# Mutating a nanobody against a DUF2249 protein

The target is a DUF2249 domain-containing protein from Pseudomonadota.

Target sequence: MKLRRILDVSQLEPCEPLERVLATLPTLQPGEYLQVLHRMEPHLLYPILTRTGYAWKTKSGQTTLIEIYIWRSDDHQAQLAVQTDAA

Starting nanobody, numbered sequentially along the chain: ELQLVESGGGLVQAGGSLTVSCAASGRTLKDFLAGWSRQAPGKERELVAGIFSSGLTFYADSVKGRFTISRDNAKNTLYLQMNSLKPEDTAMYYCAAIDDDNGFDFDDDDDTYWGQGTQVTVSG

Here is the predicted structure of the unmutated complex.
């Protein structure tokens, strides 16, 4: 089972990161989470995630300014994987 | 600058359908992240649906499969087709557009253009 999917949006034009994330999320398989590499905190993204059925965790990144881990709210396997990988 | 005017609201029975429209003027709606929000009495405004300039759409879980957002670029108009309406859908529906040039900076700036709203009431 593939647990992690990486999406680097740190070099994209304004609004492209939001669109790319929202285009990718429906393709997540059971047990997968998305790790988004971003250069700034995308405050517009969070209300959309909440209303569209996703949970997230944002932390300071090593390569980019922030990393956002996103998974389906009802996907307990993905949630556990994020707790391990983003700890 | 960008102006948004909603229309098409009204009273409809539960299980019914309704289309609300948002006519844009001053600027081209296609250049924005456009969408619909709604606010019921005593509740916070909530996202309903959005559409990017590319045509990518997204929906709140509560309306997914029942509502369809679309944009007619020739008419500079945004639509929300609402099917299988429930009393819980009763709200003032607002058209909104977010300018790409300001999309990620929320430092006290209100970069969102809002219409005046159109009332949808679902009896049932």
């Amino acid at each position: 089972m593939k647990l992690r999917r990486i999406l680097d949006v740190s070099q994209l034009e304004p609004c492209e990161p939001l669109e790319r994330v929202l285009a990718t999320l429906p393709t997540l398989q059971p047990g997968e989470y998305l790790q988004v590499l971003h250069r700034m905190e995308p405050h517009l993204l969070y209300p959309i995630l909440t209303r569209t059925g996703y949970a997230w965790k944002t932390k300071s990144g090593q390569t980019t300014l922030i990393e956002i881990y996103i998974w389906r709210s009802d996907d307990h396997q993905a949630q556990l994987a994020v707790q391990t990988d983003a700890a | 600058e960008l102006q948004l005017v909603e229309s098409g609201g009204g009273l409809v029975q539960a299980g019914g359908s309704l289309t609300v429209s948002c006519a844009a003027s001053g600027r081209t709606l296609k250049d924005f992240l456009a969408g619909w929000s709604r606010q019921a009495p005593g509740k916070e405004r909530e996202l309903v649906a959005g559409i990017f300039s590319s045509g990518l759409t997204f929906y709140a879980d509560s309306v997914k499969g029942r509502f369809t957002i679309s944009r007619d670029n020739a008419k500079n108009t945004l639509y929300l087709q609402m099917n299988s309406l429930k009393p819980e859908d009763t709200a003032m529906y607002y058209c909104a557009a977010i300018d790409d040039d300001n999309g990620f900076d929320f430092d006290d700036d209100d970069d969102t253009y809002w219409g005046q709203g159109t009332q949808v009431t679902v009896s049932g």

Every structure and outcome here is a prediction, with no binding measurement behind it.

## CDR2 and CDR3 against the target helices

Round 1 makes L56->F/F106->Y in the binder. L56 in CDR2 lies against target E19, L22 and A23, and F106 in CDR3 against target L44. The pair is predicted to be beneficial and becomes the running best. Both new rings keep the old partners, so the contacts do not reveal which mutation helps.

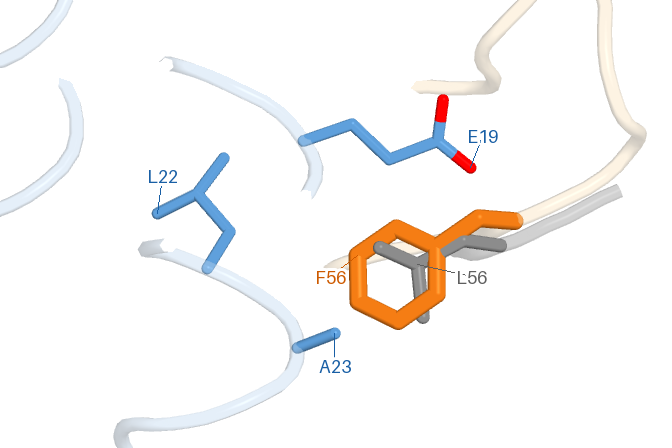
Binder L56->F beside target E19, L22 and A23, with the old side chain gray, the new one orange and target residues blue. Each close-up shows one of several predicted models, with close polar atoms joined by dashes; the text follows the consensus of the predictions, so the two can differ.

Round 2 tries F52->Y/Y106->V. Binder F52 covers target L18, E19 and L22, while Y106 meets target L44. The modelled interaction gets much weaker, and the variant has no reliable placement. Burying a hydroxyl among leucines could be costly, as could losing the ring at 106.

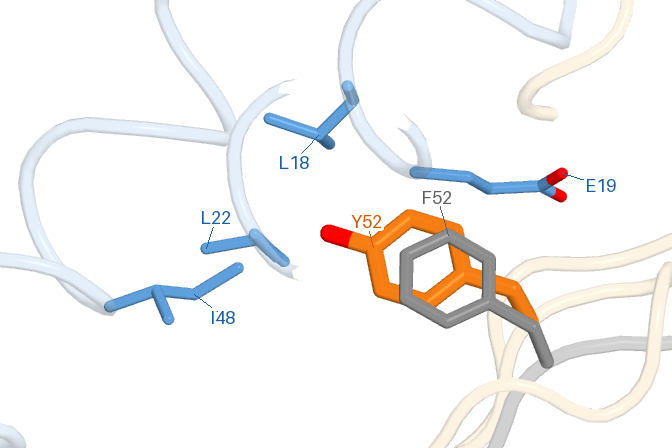
Binder F52->Y with target L18, E19, L22 and I48.

In round 3, F58->V/Y106->I replaces one ring touching target L22 and I48 and another touching L44. The variant comes out behind in the prediction. Its pose is uncertain, but the smaller, branched side chains may leave hydrophobic surface uncovered.

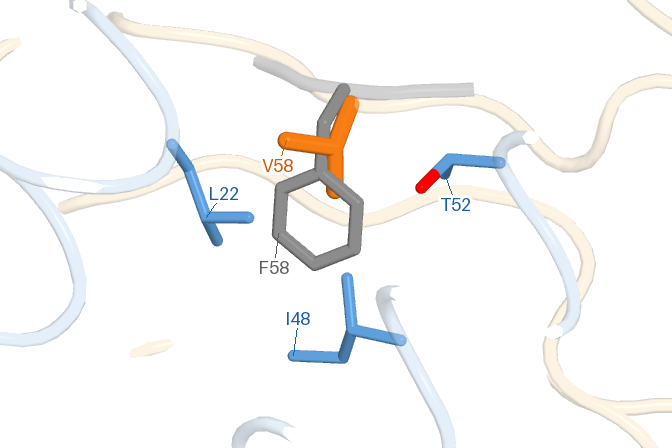
Binder F58->V with target L22, I48 and T52.

Round 4 makes D107->I, at a binder aspartate with no consistent partner. It is predicted to be neutral and is not kept. I107 reaches target L44, so an added hydrophobic contact need not bring a gain.

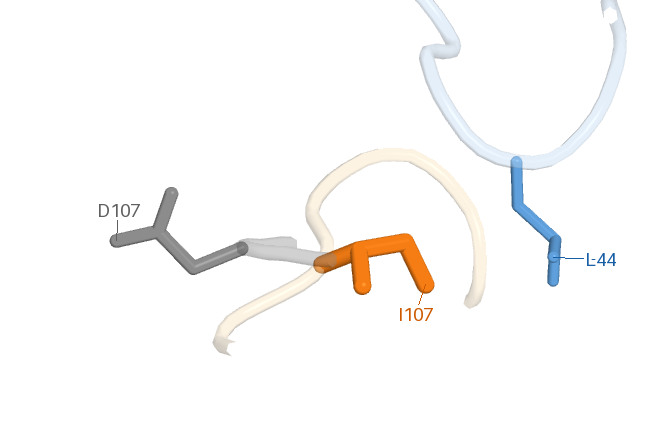
Binder D107->I beside target L44.

Round 5 applies F56->T to the ring lying over target E19, L22 and A23. This is computed to be unfavorable. T56 hydrogen-bonds to E19 and still meets A23, but loses L22. Elsewhere, binder D61 and F104 lose their packing against target T52 and P17, respectively. The hydrogen bond apparently cannot make up for a larger hydrophobic side chain.

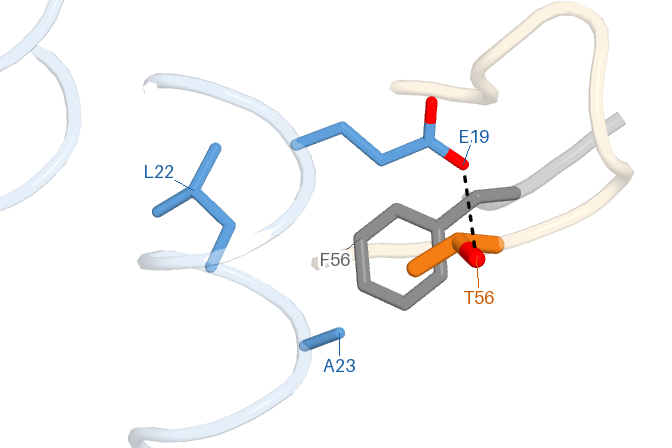
Binder F56->T with target E19, L22 and A23.

Round 6 introduces F104->D/D105->I. Binder F104 rests on target P17 and H38, and D105 grazes target M40. The prediction is about level, and the running best stands. D104 has no lasting contact, while I105 reaches target L18 and L44, so one hydrophobic contact may be compensating for another.

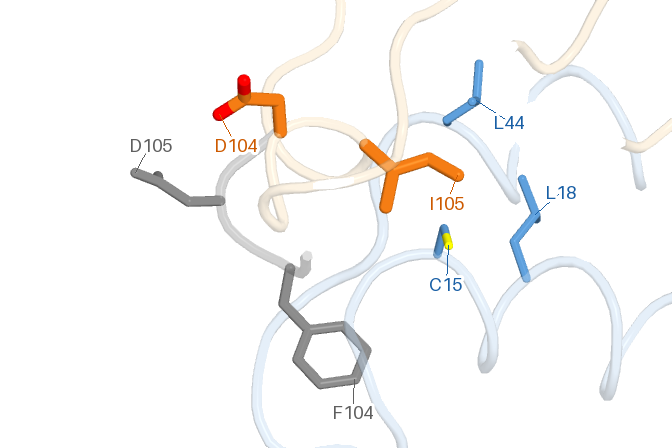
Binder F104->D/D105->I with target C15, L18 and L44, the old binder laid onto the new pose.

Round 7 tests F58->L/Y106->L, removing the rings that meet target L22 and I48, and L44, respectively. The pair is predicted to be strongly deleterious, with no dependable pose. Leucine is still hydrophobic, which suggests that ring size or shape matters at one or both sites.

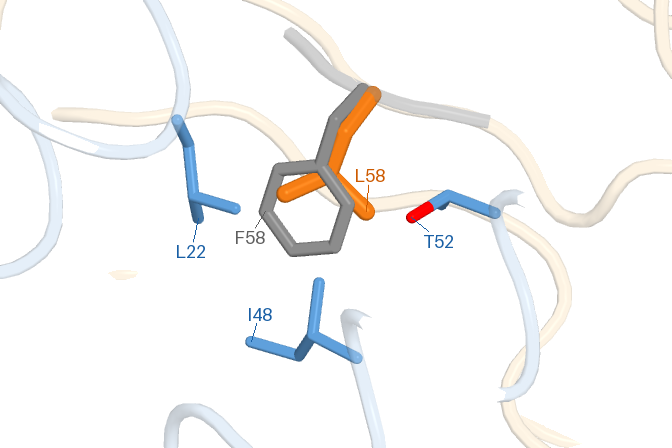
Binder F58->L with target L22, I48 and T52.

In round 8, F104->E/Y106->W changes the ring beside target P17 and H38 and the ring beside L44. The result is computed to be neutral, and neither mutation is retained. E104 contacts target M40, and W106 spans target L18 and L44. A larger aromatic seems tolerated at 106, though opposing effects could be cancelling.

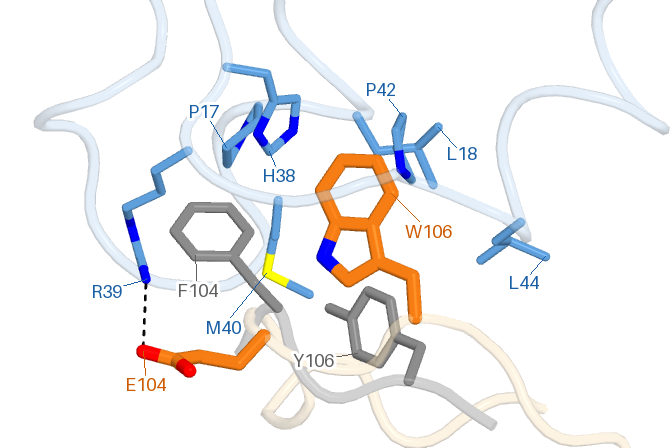
Binder F104->E/Y106->W among target P17, L18, H38, M40 and L44.

Round 9 combines S54->H/Y106->V. Binder S54 hydrogen-bonds to target E19, and Y106 leans on target L44. The variant falls far behind in the prediction and cannot be placed with confidence. Histidine may be too bulky for the serine's site, but losing the ring at 106 could also account for the result.

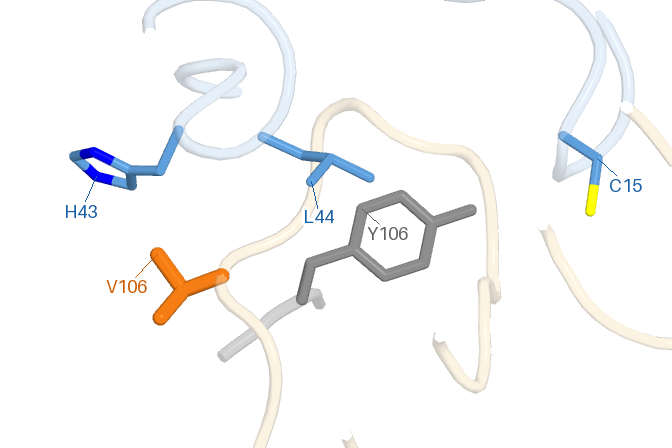
Binder Y106->V with target C15, H43 and L44.

## CDR3 and the target loops around C15 and M40

Round 10, still working from the round 1 design, makes D100->L at a binder residue touching target C15. The modelled interaction gets much stronger, and this is the new running best. L100 contacts both C15 and target L18. Leucine probably suits this nonpolar patch better than a carboxylate, which is costly to strip of water. Binder Y106 also has different partners in the new model.

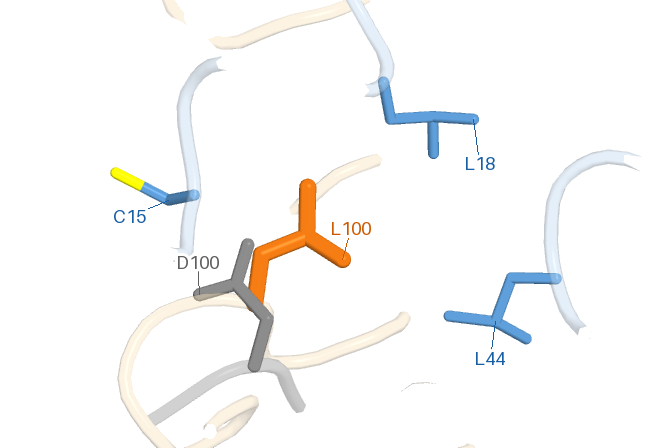
Binder D100->L with target C15, L18 and L44.

Round 11 tries F52->Y/Y106->T. Binder F52 still covers target L18, E19 and L22. Y106 now sits among target P17, L18, H38 and P42, hydrogen-bonds to the L18 backbone, and makes main-chain hydrogen bonds with H43 and L44. The pair is computed to be highly unfavorable, and no trustworthy pose emerges. Threonine probably cannot fill the tyrosine's space, although the hydroxyl at 52 may contribute.

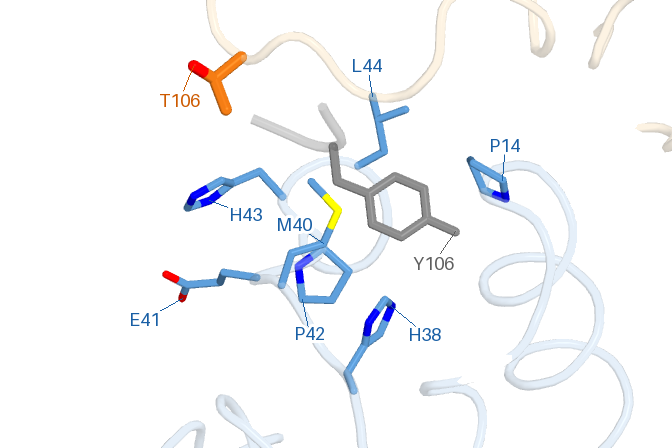
Binder Y106->T near target P14, H38, M40, P42, H43 and L44, the variant laid onto the earlier design's pose.

Round 12 makes D101->R/D111->F. Binder D101 only brushes target C15, and D111 has no regular partner. The variant comes out ahead in the prediction and becomes the running best. R101 settles against C15, and F111 lightly touches target L44. Binder Y106 gains target M40, binder D109 meets target H43, and binder D108 forms a main-chain hydrogen bond with L44. Reducing the charge of this acidic loop may help it seat, but neither mutation is tested alone.

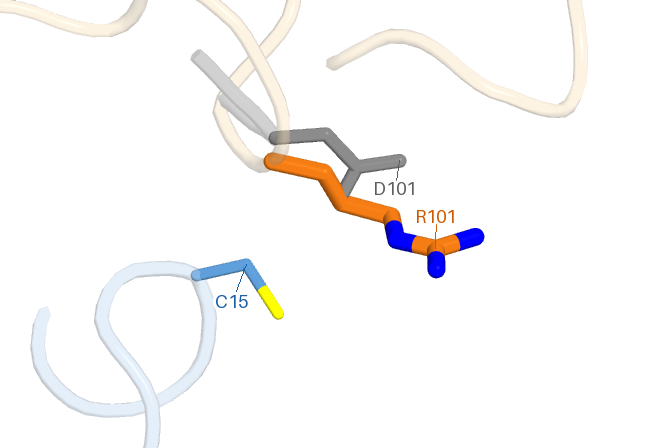
Binder D101->R beside target C15.

## The CDRs around target L18, E19 and H43

Round 13 introduces L33->W/Y59->H. Binder L33 in CDR1 skims target L18 and L44, and Y59 in CDR2 skims target R51 and T52. The change is predicted to be strongly deleterious, leaving the pose unresolved. Such slight contacts explain little, though tryptophan might crowd the interface.

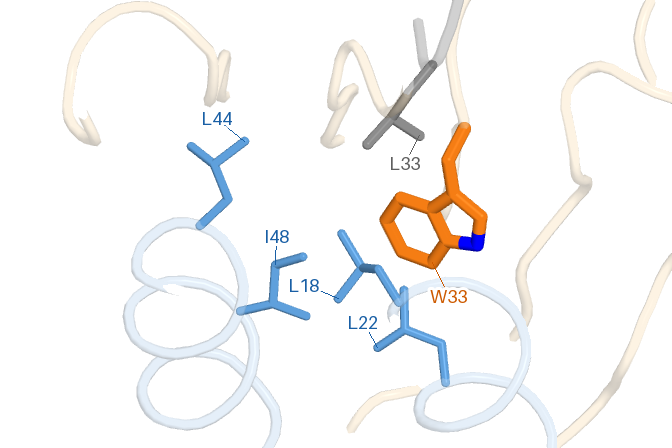
Binder L33->W with target L18, L22, L44 and I48.

In round 14, F56->L/D109->N alters the ring over target E19, L22 and A23 and the aspartate against target H43. The modelled interaction is about unchanged, and the running best stays. L56 keeps E19 and A23 but loses L22, while N109 keeps H43. Unless the effects offset each other, leucine seems adequate at 56 and the charge at 109 dispensable.

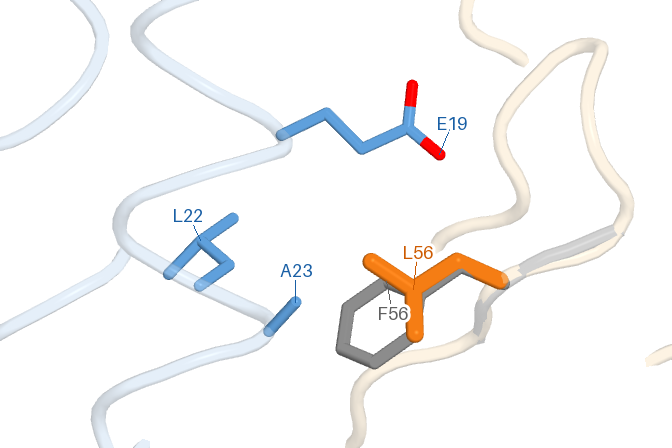
Binder F56->L with target E19, L22 and A23.

Round 15 tests F52->R/Y106->S. Binder F52 lies on target L18, E19 and L22. Y106 contacts target H38, M40 and P42 and hydrogen-bonds to the backbones of P14 and H43. The variant comes out far behind in the prediction, without a credible pose. Arginine could pair with E19 but would bring charge beside the leucines, and serine gives up the ring, so either mutation may be responsible.

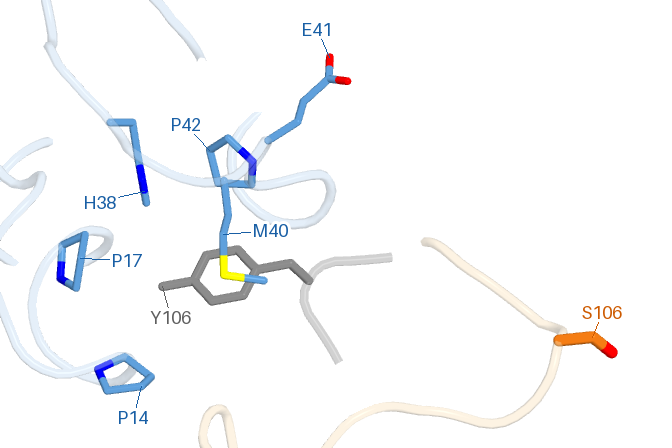
Binder Y106->S near target P14, P17, H38, M40, E41 and P42, the variant laid onto the earlier design's pose.

Round 16 makes S54->D/D107->E. Binder S54 hydrogen-bonds to target E19, and D107 makes glancing contact with target H43. This is computed to be very unfavorable, and the placement is unreliable. Repulsion between D54 and E19 is a plausible cause, though the longer acid at 107 cannot be excluded.

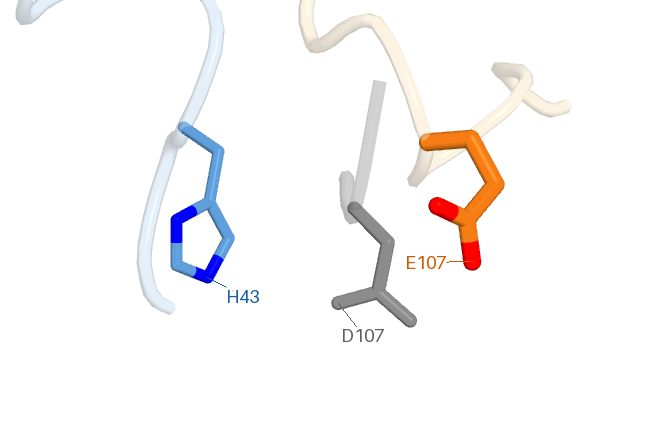
Binder D107->E beside target H43, the variant laid onto the earlier design's pose.

## The whole interface

The overall best is the round 12 design, carrying L56->F/D100->L/D101->R/F106->Y/D111->F. It comes out far ahead of the start in the prediction, and its interface is modelled with confidence.

Final sequence: ELQLVESGGGLVQAGGSLTVSCAASGRTLKDFLAGWSRQAPGKERELVAGIFSSGFTFYADSVKGRFTISRDNAKNTLYLQMNSLKPEDTAMYYCAAIDLRNGFDYDDDDFTYWGQGTQVTVSG

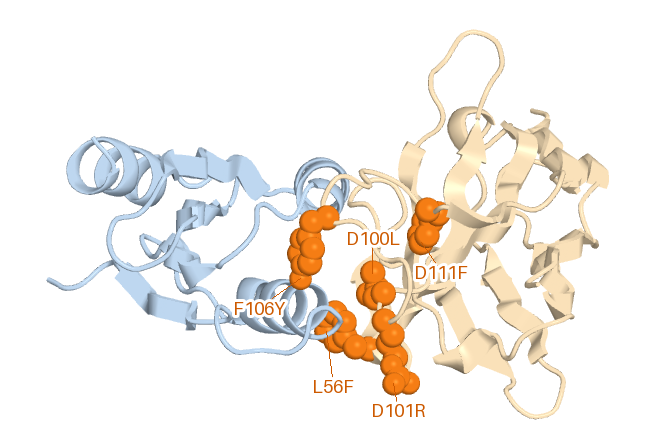
The final complex, with the target pale blue, the binder pale orange and side chains that differ from the start as orange spheres.

Against the target's helical surface at L18, L22 and I48, the predictions favor keeping binder F52 and F58, with a sizeable hydrophobic residue such as phenylalanine or leucine at 56. Small, uncharged S54 supplies a hydrogen bond to target E19. The framework also takes part, although it is never mutated: binder E46 forms a salt bridge with target R51, which binder L47, A60 and D61 also contact.

In CDR3, the clearest predicted preference is for leucine over aspartate at 100, beside target C15. An aromatic is favored at 106, where tyrosine both fits against target H38, M40 and P42 and hydrogen-bonds to the target backbone. Binder I98, D108 and D109 engage the target's H43 and L44 region, and R101 and F111 are favored as a pair.

The predictions argue against threonine at 56. They also disfavor designs with non-aromatic residues at 58 or 106, tyrosine or arginine at 52, histidine or aspartate at 54, or W33 with H59. Those warnings all come from paired mutations, so each residue's share remains uncertain.